User: The target is adenosylcobinamide kinase from Sulfoacidibacillus: MHLVIGGARSGKTAYAERVALATAERLQVPVTYIATGIALDAEMEARIARHQEARAREFLLCEFPRHLHENLAALDEREHGVLLIDCLSTYLGTLSYDLGDTSSEAMLFDAGMQLIEEIKRYPFPVVVVTTEVGMGIVPLYESARVYRDALGRVNAHFAEMATDVTWLMSGIALALKRNGDLSPCCEIWPMPR
The starting design is a 63-residue minibinder: MTFEEAAKEFEELGEKYSNGDDSEVDRLQDLEKKLAELMEKDKSYKPEFDKVVFKFAMSQNSN

This is the structural model for those sequences.
């Protein structure tokens, strides 16, 4: 798995698309864009439709805003090839929204771990886009903090499992991990307890 | 100020913030606090509060 992480408007999606397309071309297999966004109103729906129309030229499209690990398990890998999941952060955000007051860090974390296990079973490369937490406005209400904290833990586990990790900062791609090896100036720092 | 007025301004400033305009961050955070207070006093606002906050949170995941 290749994890692509960055803040809002970092270029993370465009970078991940290039990686997925180049990987699929090298392996001579299909490439599938997995969208995790939902529409809560007509404005969101129009935005999603516009983005997916632009992608249809180069990618097969799957919309899996919910039940992501189950939908991945049901894919025919020969028809779908390399996967680009855009994005992990939106998937967990939608799950937190659906759970409402029953949402907990443990439930969101468990959903992330289920997804890791399913990605490990998938026989072609998977590129995963996610959002870096802690570089933005800290939410004031509890459920948004639960989501942010869960995403931070999930991102750390995805980075540990990934063979490749790329950090997008201001349009600059920094390789943190390649082919299972940390970059020479990097080390894994344990999450605070 | 009403919940509807605060929600409208929060969404407007949230969009500006998501587009890189952080000049109103303090006001944006004040509006989030106000929306939460209004929702706690009248739980009938909870569905709209959850939607407004969800839309802002998802805008942070863009591109």
């Amino acid at each position: 798995m290749h994890l692509v992480i960055g803040g809002a408007r970092s270029g993370k999606t465009a970078y991940a698309e290039r990686v997925a397309l180049a990987t699929a071309e090298r392996l001579q297999v299909p490439v599938t864009y997995i969208a995790t966004g939902i529409a809560l109103d007509a404005e969101m729906e129009a935005r999603i439709a516009r983005h997916q129309e632009a992608r249809a030229r180069e990618f097969l499209l799957c919309e899996f805003p919910r039940h992501l690990h189950e939908n991945l398990a049901a894919l025919d890998e020969r028809e779908h090839g390399v996967l680009l999941i855009d994005c992990l952060s939106t998937y967990l955000g939608t799950l937190s929204y659906d759970l409402g007051d029953t949402s907990s860090e443990a439930m969101l974390f468990d959903a992330g771990m289920q997804l890791i296990e399913e990605i490990k079973r998938y026989p072609f490369p998977v590129v995963v886009v996610t959002t870096e937490v802690g570089m933005g406005i800290v939410p004031l209400y509890e459920s948004a903090r639960v989501y942010r904290d869960a995403l931070g833990r999930v991102n750390a586990h995805f980075a540990e499992m990934a063979t490749d990790v790329t950090w997008l900062m201001s349009g600059i791609a920094l390789a943190l991990k390649r082919n299972g090896d940390l970059s020479p100036c990097c080390e894994i720092w344990p999450m605070p307890r | 100020m009403t919940f509807e007025e605060a929600a409208k301004e929060f969404e407007e400033l949230g969009e500006k913030y998501s587009n890189g305009d952080d000049s109103e961050v303090d006001r944006l955070q004040d509006l989030e606090k106000k929306l939460a207070e209004l929702m706690e006093k009248d739980k009938s606002y909870k569905p709209e509060f959850d939607k407004v906050v969800f839309k802002f949170a998802m805008s942070q995941n863009s591109n």
Where does it sit?

Model: The binder's third helix lies along target I38, L40 and the helical stretch from S89 to Y97. Its second helix meets the target loop from I137 to Y141, and its tail hydrogen-bonds to target R9 through K12. All structures and changes in binding here are computed, not measured.

User: What does A57L do in the binder's third helix?

Model: Predicted binding is improved. Alanine makes no lasting contact, whereas leucine reaches target P139, A144 and Y147, probably filling a hydrophobic space that a methyl group leaves open. A57L enters the parent sequence, the best design so far, on which each new trial builds.

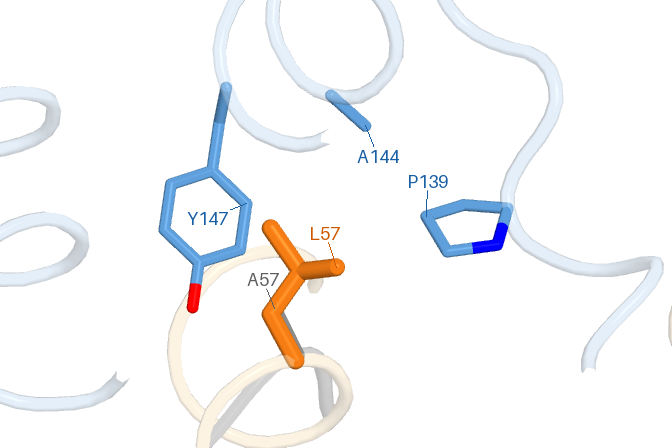
A57L beside target P139, A144 and Y147, with the old side chain gray, the new one orange and target residues blue. The close-ups each come from a single predicted structure, whose polar contacts are dashed; the discussion ignores those that don't recur across predictions.

User: And E32F, in the second helix?

Model: The modelled interaction gets much weaker. Glutamate rests against target P139 and L140 and hydrogen-bonds to the backbone of L140 and Y141. Phenylalanine touches V138 and P139 but cannot make those bonds, which likely explains the loss.

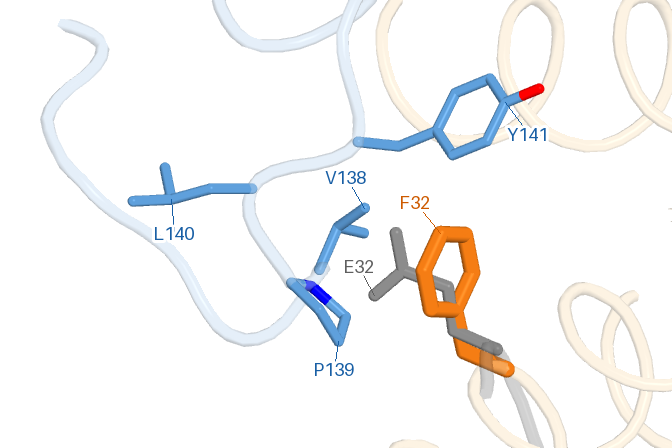
E32F with target V138, P139, L140 and Y141.

User: What about A36I, one turn further along?

Model: It is predicted to stabilize the complex. Alanine touches only target Y141, while isoleucine also reaches L140, plausibly burying more of the loop's nonpolar surface. The parent sequence now carries A57L and A36I.

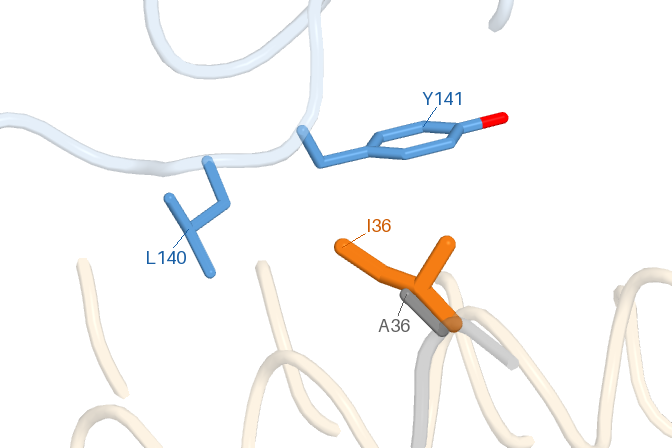
A36I with target L140 and Y141.

User: How does S62E fare in the tail?

Model: Predicted binding is essentially unchanged. Both residues hydrogen-bond to target R9 and K12 through their own backbone, so the side chain seems to matter little. Serine stays.

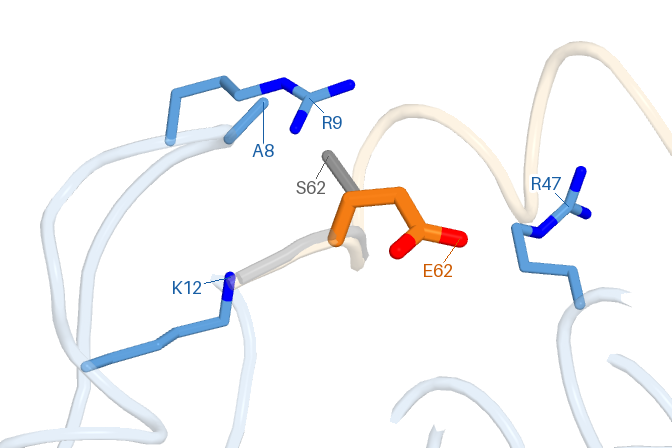
S62E with target A8, R9, K12 and R47.

User: What happens with E32K?

Model: Predicted binding is sharply reduced. Lysine hydrogen-bonds to the backbone of target P139, but the bonds to L140 and Y141 disappear, and binder I36 loses touch with L140. The loop probably offers backbone NH groups that need an acceptor, a role neither lysine nor phenylalanine can fill.

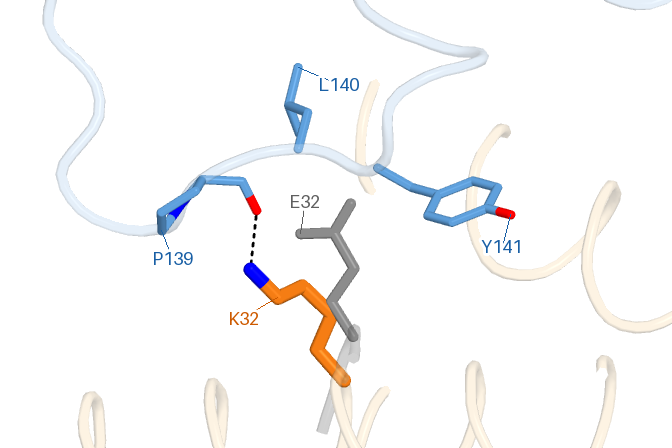
E32K with target P139, L140 and Y141.

User: And L57P?

Model: This mutation is predicted to destabilize the complex severely. Leucine sits against target A144 and Y147; with proline, the binder cannot be placed reliably, so its contacts are unknown. Proline lacks the backbone NH that a helix needs and may distort the third helix.

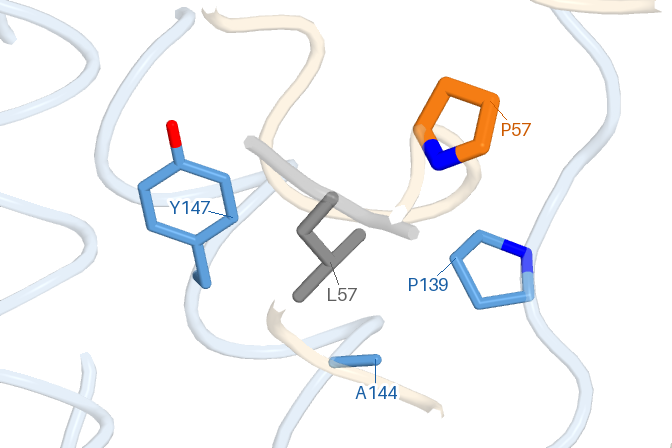
L57P overlaid on the parent sequence's pose, with target P139, A144 and Y147.

User: What does L57Y do at the same spot?

Model: The modelled interaction gets weaker. Tyrosine touches target P139 and A144 but not Y147, and binder N19 loses its hold on target R9. The space appears to suit a medium aliphatic side chain better than either a methyl group or a bulky ring, so leucine remains.

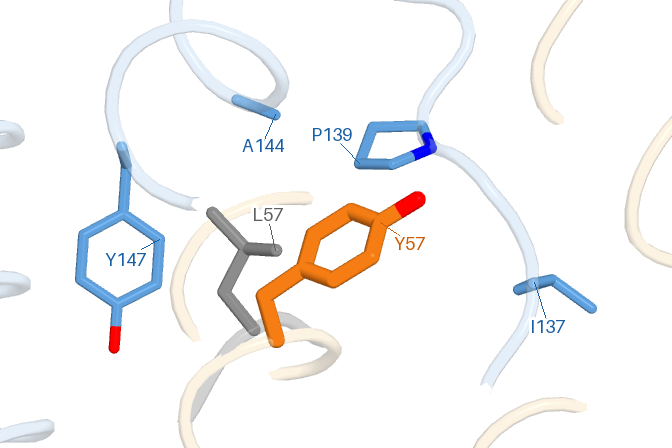
L57Y with target I137, P139, A144 and Y147.

User: How about M39R, in the second helix?

Model: Predicted binding is reduced. Methionine lies against target Y141, while arginine finds no stable partner, and binder E32 loses its bond to the target L140 backbone. A charged group seems a poor substitute for nonpolar cover on that ring.

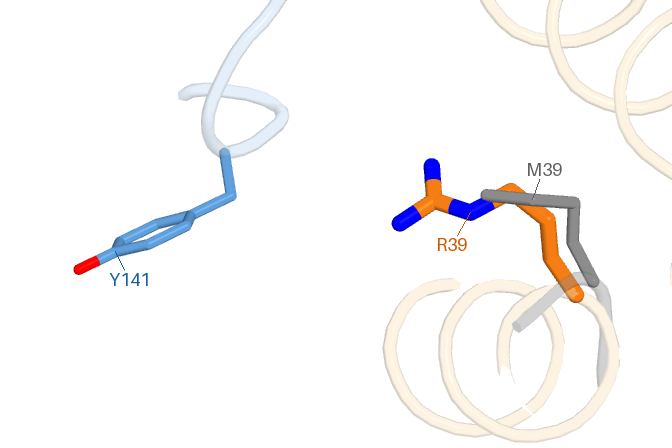
M39R with target Y141.

User: What comes of F56V, in the third helix?

Model: The modelled interaction stays about the same. Valine gives up phenylalanine's contact with target I137, but binder L28 now touches that residue, which may compensate. The mutation is not kept.

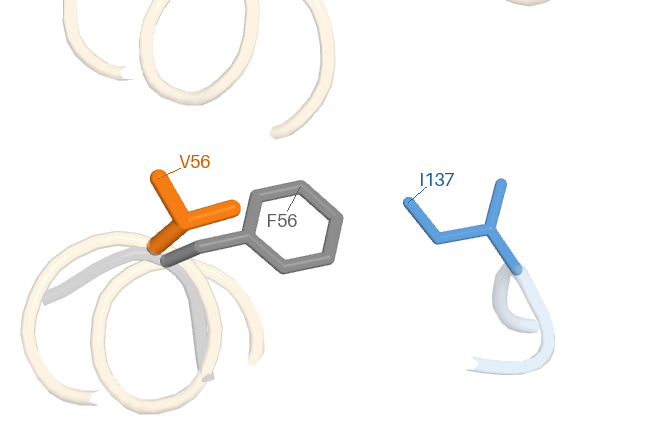
F56V with target I137.

User: And F49H, earlier in that helix?

Model: It is predicted to destabilize the complex. Histidine still meets target Y141, but binder M39 loses contact with that tyrosine and binder E32 loses the bond to its backbone. The smaller, more polar ring may support this cluster less well than phenylalanine.

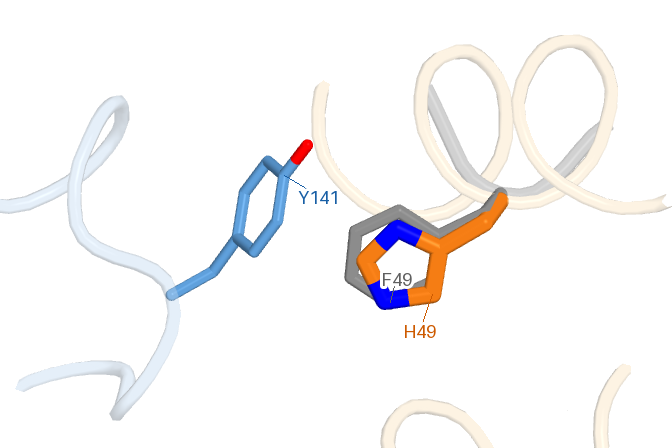
F49H with target Y141.

User: What does N19Q do in the first helix?

Model: Predicted binding holds about level. Both amides lie against target R9. Asparagine hydrogen-bonds to it, and glutamine does so through its own backbone, apparently an even trade. Asparagine stays.

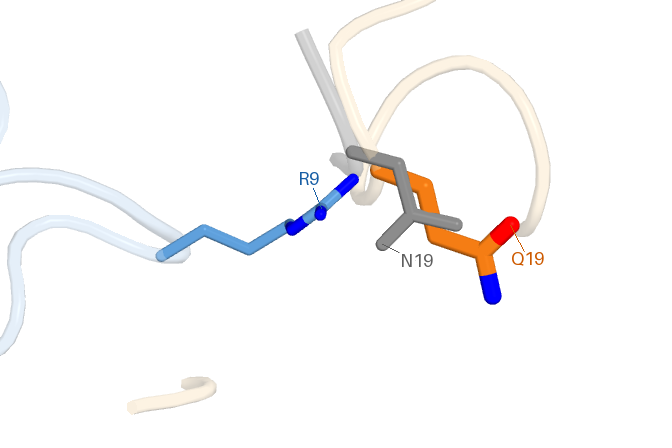
N19Q with target R9.

User: How does E32L turn out?

Model: The modelled interaction gets far weaker. Leucine only grazes target I137, with none of glutamate's bonds to L140 and Y141, and binder I36 and M39 also lose contacts with that loop. Together with phenylalanine and lysine, this suggests that glutamate's hydrogen bonds position the second helix.

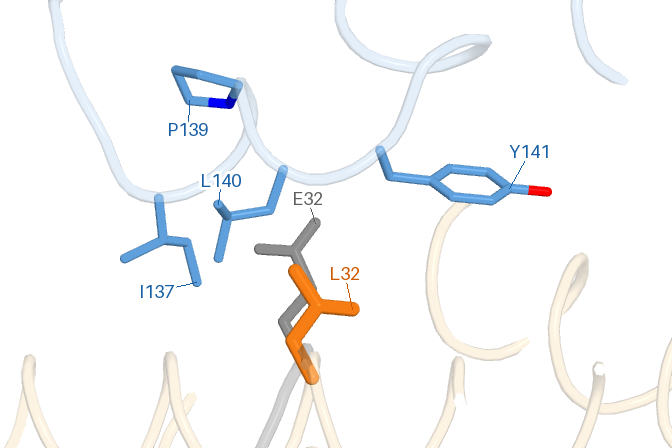
E32L with target I137, P139, L140 and Y141.

User: What about V53L, in the third helix?

Model: The modelled interaction gets stronger. Valine just brushes target A144, whereas the longer leucine settles against both A144 and Y141, probably closing a gap in the hydrophobic patch. V53L joins A57L and A36I in the parent sequence.

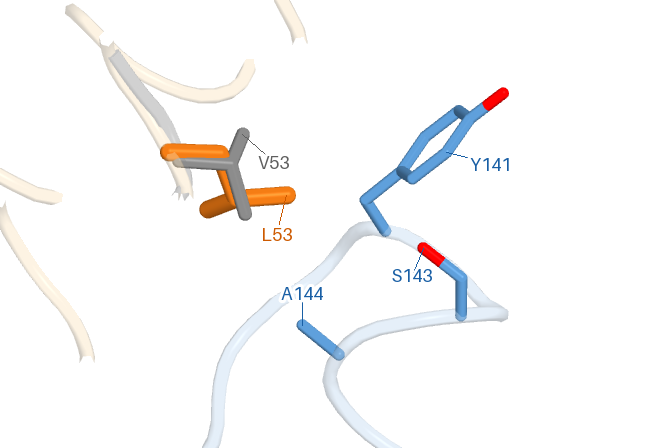
V53L with target Y141, S143 and A144.

User: And F54L, next door?

Model: Predicted binding is reduced. Phenylalanine spans target I38, L40, G93, T94 and Y97, while leucine keeps only L40 and Y97. This pocket seems to need the larger ring, so phenylalanine stays.

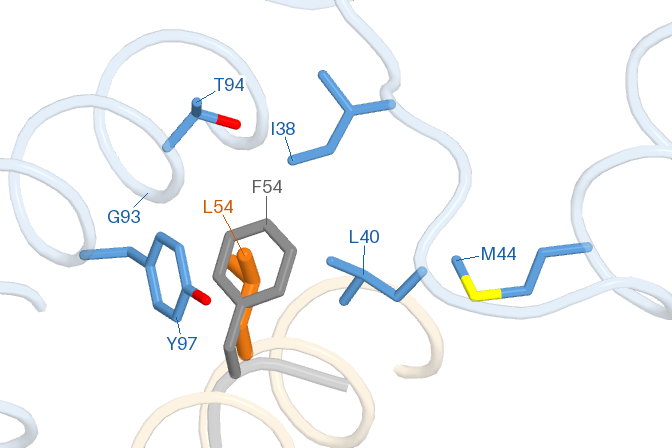
F54L with target I38, L40, M44, G93, T94 and Y97.

User: What does reversing a charge with K51E do?

Model: It leaves predicted binding about where it is. Either side chain leans on target L40, presumably through its carbon stem. The starting design's salt bridge from this lysine to target D41 is already absent in the parent sequence, which keeps K51.

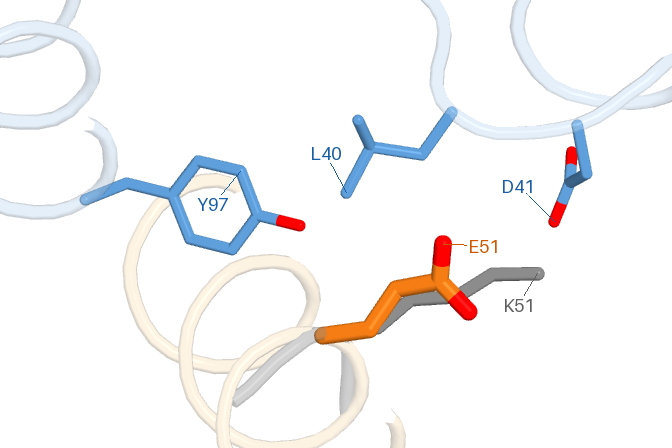
K51E with target L40, D41 and Y97.

User: And M39F?

Model: There is no real change in the modelled interaction. Phenylalanine covers target Y141 as methionine does, though binder I36 loses contact with target L140. Given the arginine result, nonpolar character seems to count for more here than shape. Methionine stays.

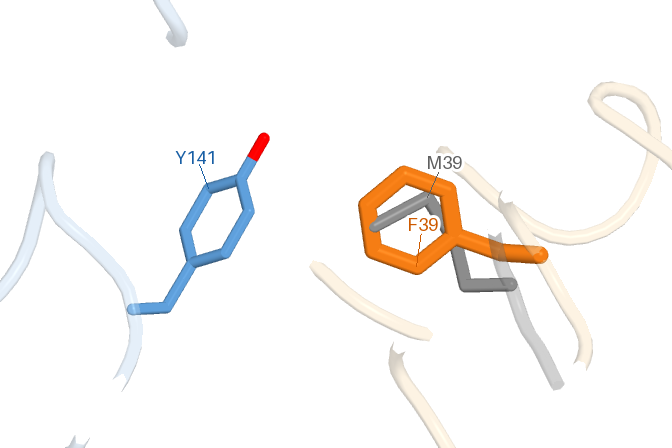
M39F with target Y141.

User: Which design comes out best overall?

Model: The one carrying A36I, V53L and A57L: MTFEEAAKEFEELGEKYSNGDDSEVDRLQDLEKKLIELMEKDKSYKPEFDKVLFKFLMSQNSN
Its predicted binding is greatly improved over the start, and its interface is modelled with confidence.

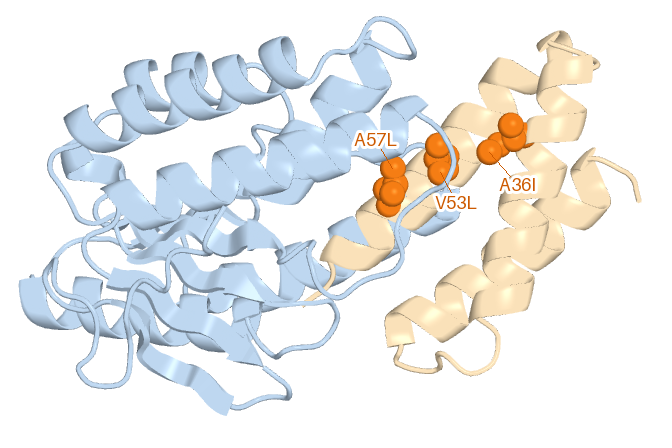
The final complex, with the target pale blue, the binder pale orange and side chains that differ from the start as orange spheres.

User: So what does this target want from a binder?

Model: The predictions favor close hydrophobic cover over target L140, Y141, A144 and Y147: isoleucine at binder position 36, leucines at 53 and 57, phenylalanine at 49, and methionine or phenylalanine at 39. They also favor glutamate at 32, hydrogen-bonding to the target loop's backbone, and phenylalanine at 54, filling the pocket between target I38 and Y97.

Binder M58 against target T90 and Y147, the hydrogen bonds of binder N61, and salt bridges from binder K46 and K55 to target D101 and D41 also contribute contacts, though no trial tests them. Binder positions 19, 51, 56 and 62 tolerate the substitutions tried.

The predictions argue most strongly against a hydrophobic or positive residue at binder position 32 and proline at 57. They also disfavor tyrosine at 57, arginine at 39, histidine at 49 and shrinking 54 to leucine.